# Designing a minibinder against a putative pre-16S rRNA nuclease

A phenylalanine stands in a loop between helices of the target, a bacterial putative pre-16S rRNA nuclease. Its aromatic ring belongs to a site that mixes aliphatic side chains with glutamines and charged residues, and the partner explored here is a 64-residue minibinder.

Target sequence: MRVLGLDVGDRKIGISMSDSTQSIAQGLKVYRRISIEHDLEEVKNLAEEHTIKQIVIGLPKDLSGIVGKRARDVMAFAEQVEKYTQIPTTLWDERFSTNEANRVFELAQISHKKRKPFIDMIASQIILQGYLDAHQKK

Starting binder: LKRSSLLSLARLPYLLMRAVENVPDLLEEVKANVARKRAEDPNIFDDPEEYEAFLREFEAARRQ

In silico complex, binder last:
């Protein structure tokens, strides 16, 4: 059974997925948001295609750990995802995930132009990997 | 709400390579740049043994 990871932004959703053993997060794609209805359908279609049993969504708290407007918007989206897909959906602290993704590209000396299409997907992968590491059985 | 785990620097190259594995030109650029940085400083991505274990995992997954 696989876990789906989401990095929900204003215009894009970074999507990642675990392997069947729920040990390793893999980047899947960057989805360009259209409307709430299309966005929910995309998530549902991916969840059905890959037999997803759990969805993890990054919660972008501010640096002090306070839930601001962006985090509230993501919480509302997570509630809609759970209702629409009927799949258990969990919020996970993702502060700094985009900064970590950029740091990885910087260490690998990859230009901003080449990294731009992948940054949100890698951010979701970082979120999901953090969740998997914390919930690894045995 | 549980706190996220900090990613070790040894795992970051592995995660990057997994993320771009379906873009061959970018994957090869990442592999070459990571290898170069490690040749200059074997500890740049923290524990070398942990890094090698992740690299072996990546290569094994690709052969299947």
């Amino acid at each position: 059974m696989r876990v789906l990871g989401l990095d929900v932004g204003d215009r894009k959703i970074g999507i990642s997925m675990s392997d069947s053993t729920q040990s390793i997060a893999q980047g899947l794609k960057v989805y360009r948001r259209i409307s709430i209805e299309h966005d929910l359908e995309e998530v549902k279609n991916l969840a059905e295609e890959h037999t997803i049993k759990q969805i993890v969504i990054g919660l972008p708290k501010d640096l002090s750990g306070i839930v601001g407007k962006r985090a509230r918007d993501v919480m509302a989206f997570a509630e809609q995802v759970e209702k629409y897909t009927q799949i258990p959906t969990t919020l996970w602290d993702e502060r700094f995930s985009t900064n970590e993704a950029n740091r990885v590209f910087e260490l690998a000396q990859i230009s901003h132009k080449k990294r731009k299409p992948f940054i949100d997907m890698i951010a979701s992968q970082i979120i999901l990997q953090g969740y998997l590491d914390a919930h690894q059985k045995k | 709400l549980k706190r996220s785990s900090l990613l070790s620097l040894a795992r970051l190259p592995y995660l990057l390579m997994r993320a771009v594995e379906n873009v061959p030109d970018l994957l090869e650029e990442v592999k070459a740049n990571v290898a170069r940085k490690r040749a200059e400083d074997p500890n740049i991505f923290d524990d070398p043994e942990e890094y090698e274990a992740f690299l072996r995992e990546f290569e094994a997954a690709r052969r299947q």

All the structures and binding effects that follow are computed, not measured. Each step alters the best design so far and is compared with it. Substitutions are always in the binder, and target residues are labelled as such.

## Step 1: P13Y

P13Y ranks far better and is carried forward. The starting design has no reliably modelled position on the target, whereas the variant has one, with Y13 just grazing target V104 and L107. Such light contact hardly explains so large a gain. Position 13 lies in the first helix, and proline lacks the amide hydrogen needed for a helical hydrogen bond, so removing it may matter more than adding tyrosine.

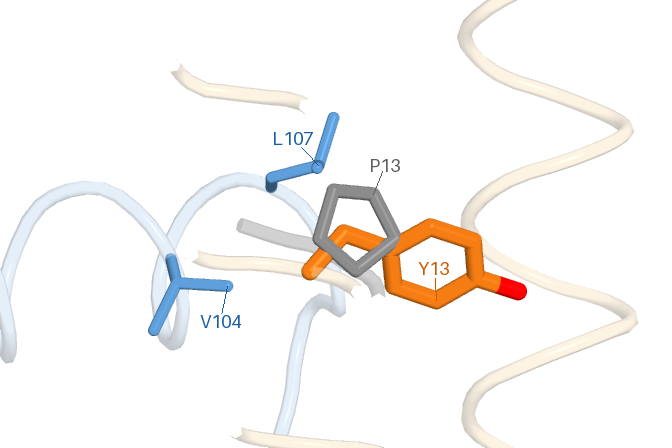
P13Y beside target V104 and L107, with the old side chain in gray, the new one in orange and target residues in blue. Only one of the repeated predictions is pictured each time, with dashes for its possible hydrogen bonds; the discussion ignores those that don't recur across predictions.

## Step 2: L1Q+L6G

The calculation favors L1Q+L6G, and both loop substitutions are kept. Position 1 gives up a faint contact with target W92. L6 rests against target F96 and E100, while G6 only brushes the latter. Elsewhere, K37 gains packing against target L107, and L7 loses a backbone hydrogen bond to target E100. These contacts do not readily explain the gain, and neither substitution can be credited alone.

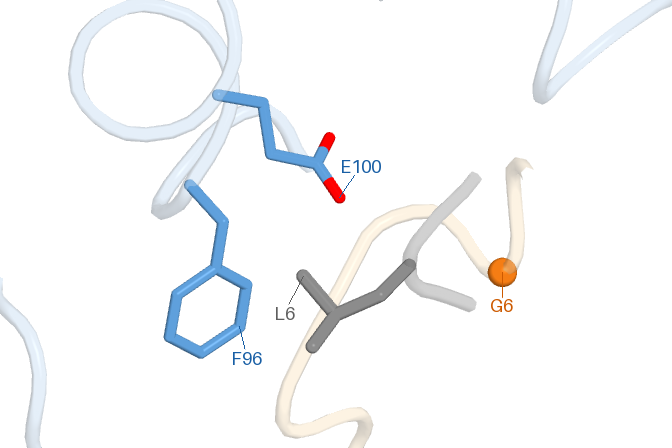
L6G with target F96 and E100.

## Step 3: E29S

E29S is predicted to bind worse and is dropped. From the second helix, E29 lies against target I110 and forms a salt bridge with target K114. Serine, short and neutral, holds neither contact, and L16 replaces L26 against target I110. Both the reach and the charge of glutamate probably help here.

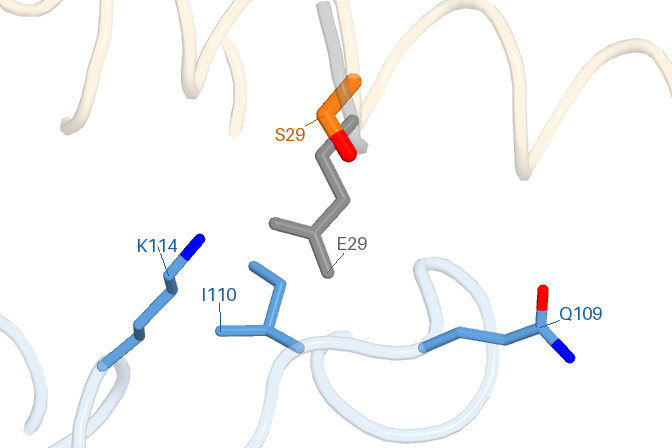
E29S near target Q109, I110 and K114.

## Step 4: V30A

V30A is predicted to be tolerated, but brings no gain and is not kept. This second-helix valine packs against target A108 and I110, which alanine scarcely reaches. L26 meanwhile picks up target K114, perhaps offsetting the loss.

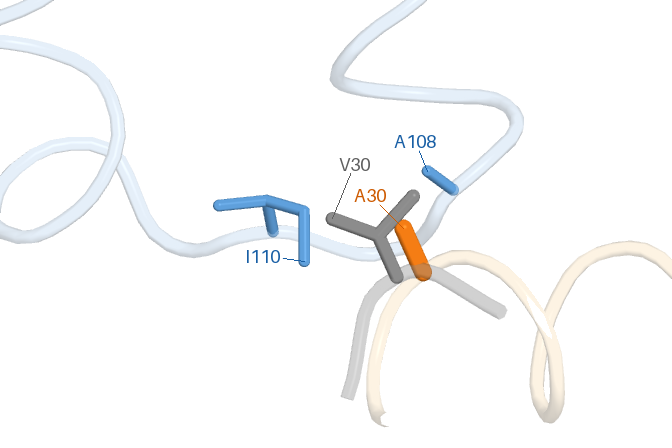
V30A facing target A108 and I110.

## Step 5: L26E

L26E underperforms in silico, so leucine stays. In the second helix, L26 contacts target I110 and F118. Glutamate trades both for packing and a salt bridge with target K114, and E29 loses its contact with target I110. A new charge pair apparently cannot repay the lost hydrophobic packing.

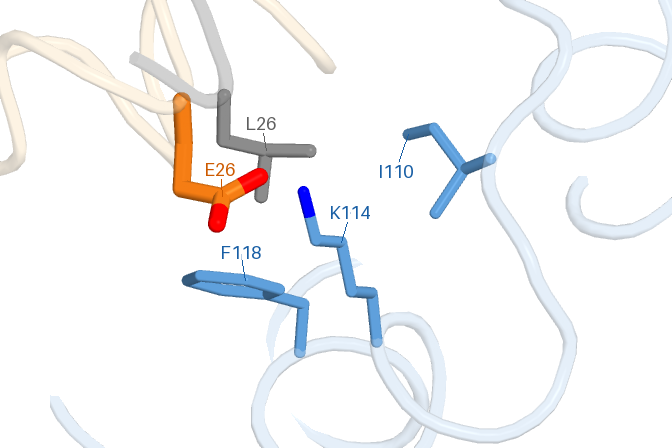
L26E among target I110, K114 and F118.

## Step 6: N22D

With N22D the ranking is essentially unchanged, and asparagine remains. Neither residue at this loop position contacts the target steadily, which may explain the indifference to charge. Farther away, Q1 gains a hydrogen bond to the backbone of target S64, K2 meets target F96, and K37 leaves target L107.

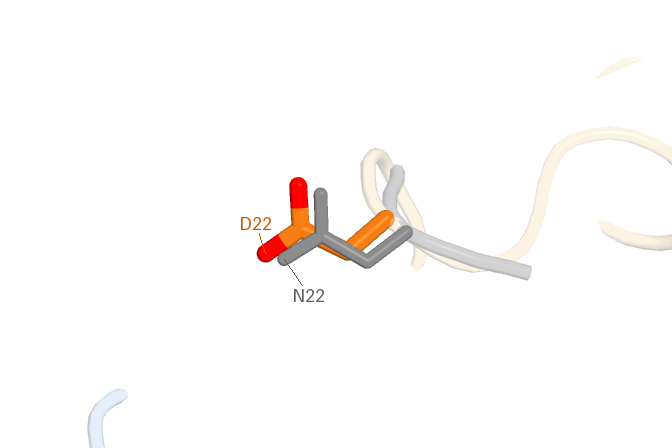
N22D, with no target residue near enough to be drawn.

## Step 7: R11W+L26F

R11W+L26F is disfavored by the calculation and discarded. In the first helix, tryptophan preserves the packing of R11 against target Q129 but loses its salt bridge to target D133. F26 retains target I110 and F118 and adds target K114. L7 also loses target Q129, while Y14 and L15 lose target I24. The missing salt bridge is a plausible cause, although either bulky ring could disturb the fit.

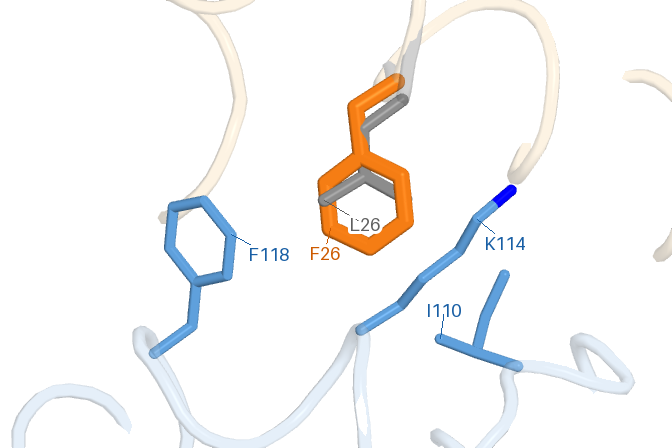
L26F with target I110, K114 and F118.

## Step 8: L7F+L9K

L7F+L9K ranks far worse, and both leucines stay. At loop position 7, phenylalanine keeps target I126 and Q129 and adds target G130. In the first helix, L9 sits against target L107, which lysine only skims. V34 loses that same leucine, and L15 loses packing against target Q125. Placing a charge beside a hydrophobic patch may be costly, but the effect of F7 cannot be separated out.

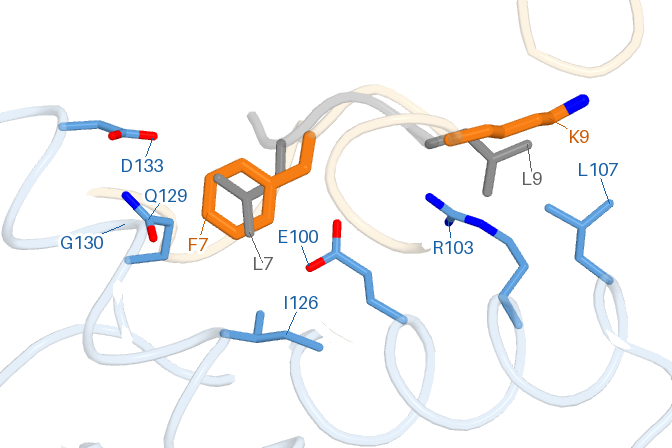
L7F+L9K amid target E100, R103, L107, I126, Q129, G130 and D133.

## Step 9: L16Q

L16Q is predicted to be damaging and is set aside. Both side chains reach from the first helix to target V104 and F105, but these nonpolar partners offer an amide little in return for shedding water, a likely penalty. In addition, N33 loses target Q109 and F45 loses target L107, although L26 gains target K114.

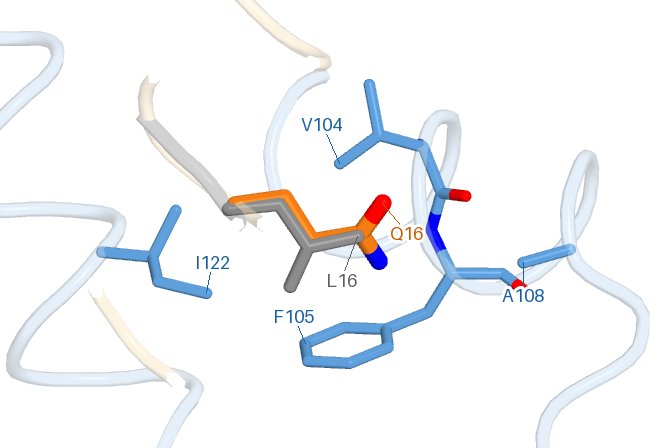
L16Q alongside target V104, F105, A108 and I122.

## Step 10: I44V+A60E

I44V+A60E ranks about level with the best design so far and is not adopted. Shortening loop residue I44 reduces its packing against target L107 to a light touch. Position 60, in the third helix, has no lasting target contact before or after.

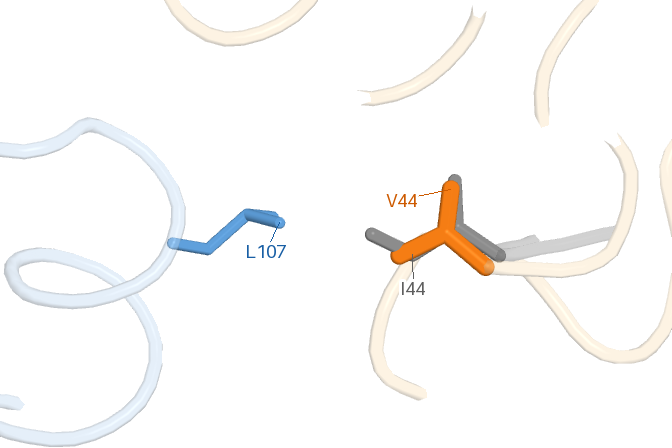
I44V next to target L107.

## Step 11: I44Q

The calculation disfavors I44Q, so isoleucine remains. Glutamine has no stable contact with target L107, V34 also loses that residue, and V23 parts from target F118. Together with the valine variant, this suggests that position 44 accepts a smaller side chain more readily than a polar one.

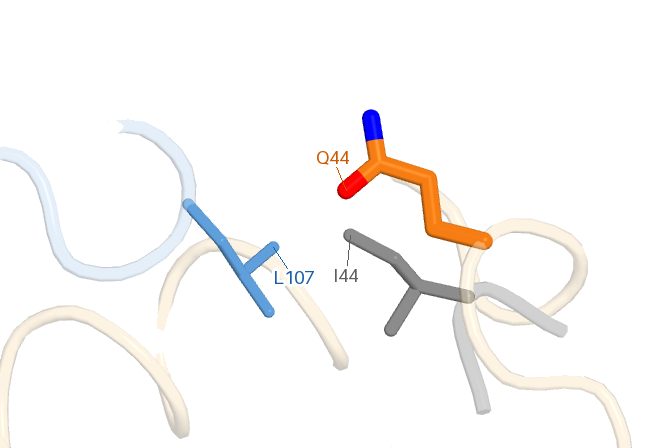
I44Q next to target L107.

## Step 12: A19G

A19G outperforms the best design so far in silico and is carried forward. In the first helix, alanine packs against target I122, whereas glycine lightly touches target G27, M121, I122 and Q125. Packing is lost between L15 and target Q125, and between K37 and target L107. Glycine usually destabilizes a helix, but here removing the methyl group may let the backbone settle more comfortably against the target.

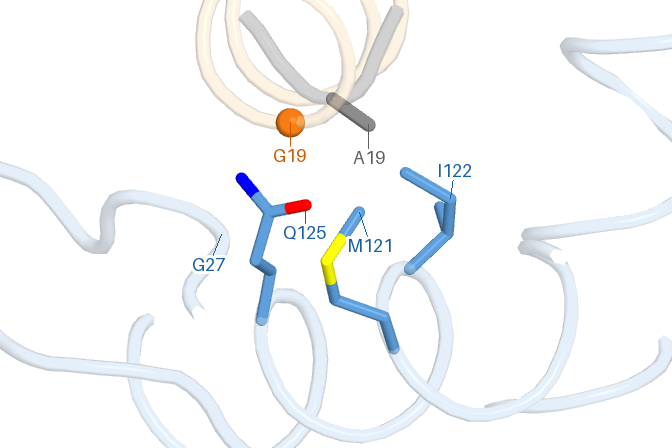
A19G surrounded by target G27, M121, I122 and Q125.

## Step 13: V34I

Binding is predicted to worsen with V34I, which is rejected. From the second helix, valine contacts target L107 and A108, while isoleucine holds neither. Y13 packs more fully against target V104 and L107, but L9, L12 and V30 lose target R103, E100 and A108, respectively. One extra carbon may be enough to shift a snug interface.

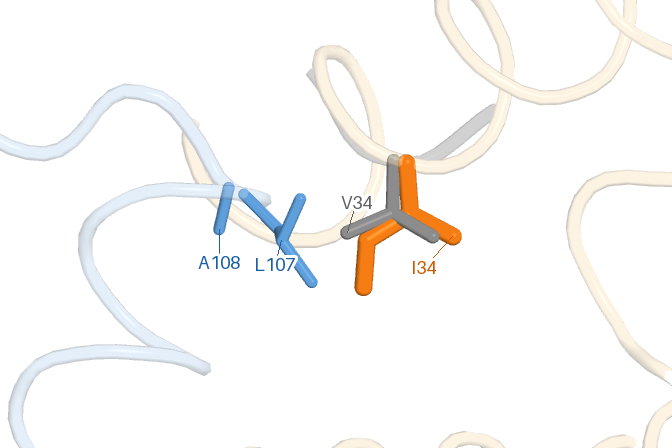
V34I opposite target L107 and A108.

## Step 14: R18I

R18I makes little difference to the ranking and is not retained. In the first helix, R18 lies against target Q26 and shares a backbone-to-backbone hydrogen bond with target G27. Isoleucine keeps the packing and adds target I24, but the bond disappears, as does the contact of K37 with target Q109. Gains and losses may roughly cancel.

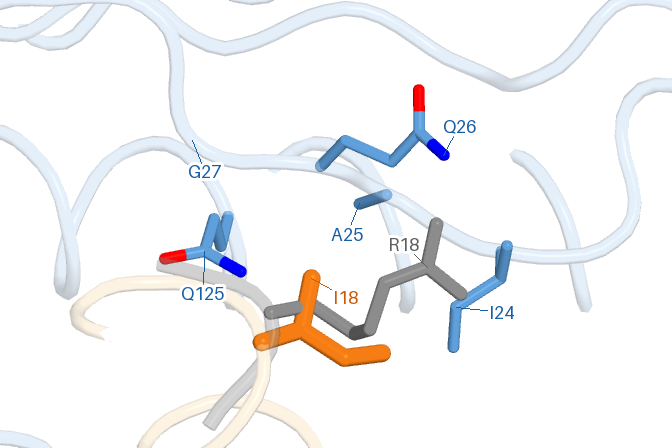
R18I with target I24, A25, Q26, G27 and Q125.

## Step 15: S5G+K37R

S5G+K37R is predicted to be neutral, and neither substitution is kept. Loop residue S5 hydrogen-bonds to target E100 through its backbone and side chain, while glycine merely grazes it. In the second helix, R37 preserves the contact of lysine with target Q109, packs against target L107 and hydrogen-bonds to the backbone of target E106 and L107. One change could be masking the other.

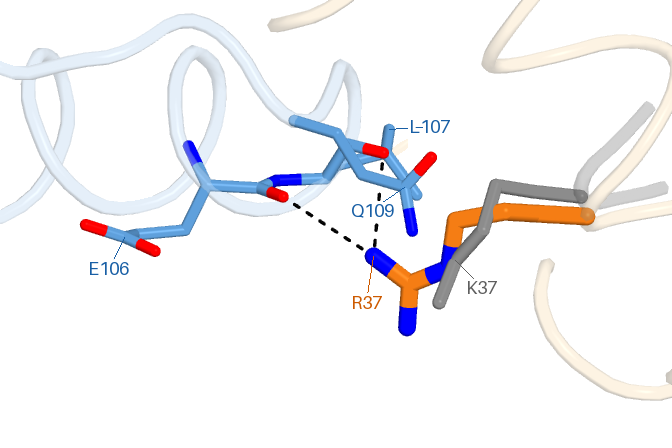
K37R near target E106, L107 and Q109.

## Step 16: S5T+L7M

S5T+L7M ranks about the same and is left behind. Threonine loses both of serine's hydrogen bonds to target E100. M7 packs against target I126 and Q129, as leucine does, and its backbone gains a bond to target E100, possibly compensating. L15 loses contact with target A25.

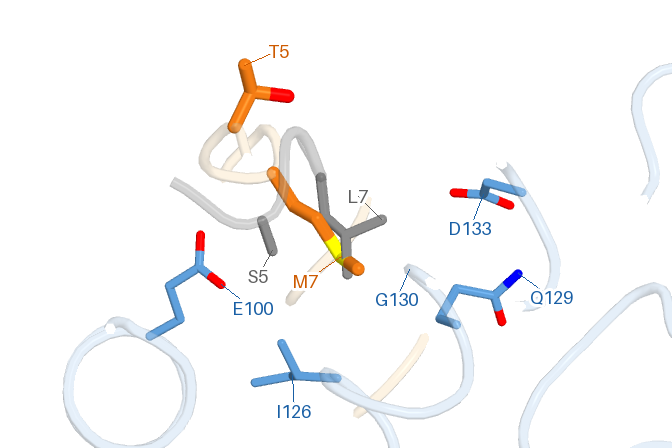
S5T+L7M with target E100, I126, Q129, G130 and D133.

## Step 17: V30A

V30A, now in the design carrying G19, is again predicted to be tolerated without benefit, so valine stays. Packing against target A108 and I110 fades as before. K37 gains target L107, and S5 loses its backbone hydrogen bond to target E100. The repeated result suggests that the bulk of valine is dispensable here.

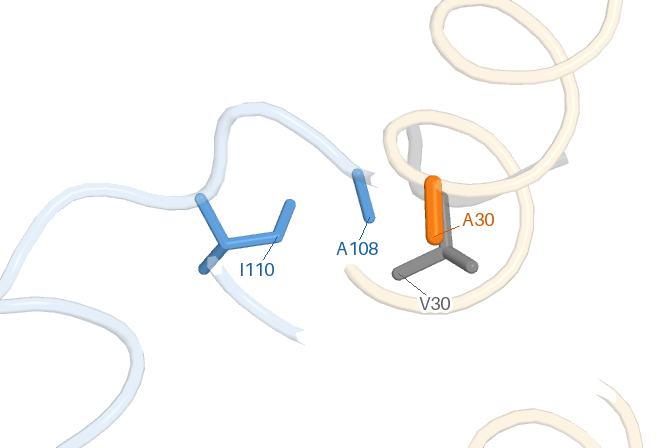
V30A beside target A108 and I110.

## What the target wants from a binder

The best design overall comes from step 12 and carries L1Q+L6G+P13Y+A19G. It ranks far better than the start, and its interface is predicted with confidence.

Final binder: QKRSSGLSLARLYYLLMRGVENVPDLLEEVKANVARKRAEDPNIFDDPEEYEAFLREFEAARRQ

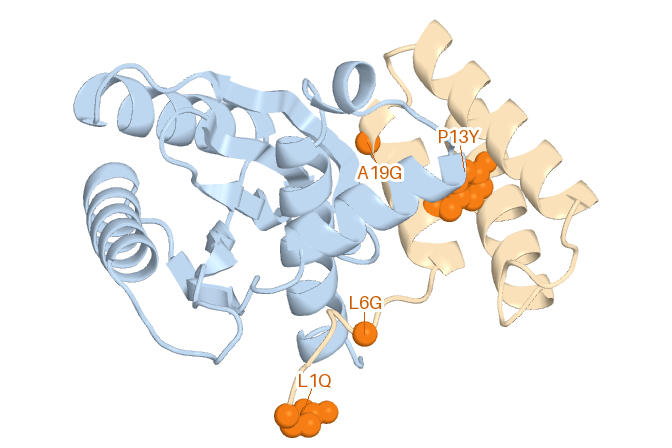
The final complex, with the target in pale blue, the binder in pale orange and side chains that differ from the start as orange spheres.

The predictions favor a first helix with tyrosine in place of proline at 13, glycine at 19 and a hydrophobic face. On that face, L9, L12, L15 and L16 together cover target I24, V104, F105, L107, I122 and I126. Beyond it, they favor leucine at 26 against target I110 and F118, with valine at 34 and a nonpolar residue at 44 against target L107. Glutamate is preferred at 29, opposite target K114. Arginine at 11, opposite target D133, probably helps too, though that evidence comes from a paired substitution.

The calculations argue against glutamine at 16 or 44, glutamate at 26, serine at 29 and isoleucine at 34, as well as R11W+L26F and especially L7F+L9K. Positions 18, 22 and 30 appear more forgiving. Overall, the predictions favor preserving close hydrophobic packing and the existing salt bridges over adding bulk or polarity.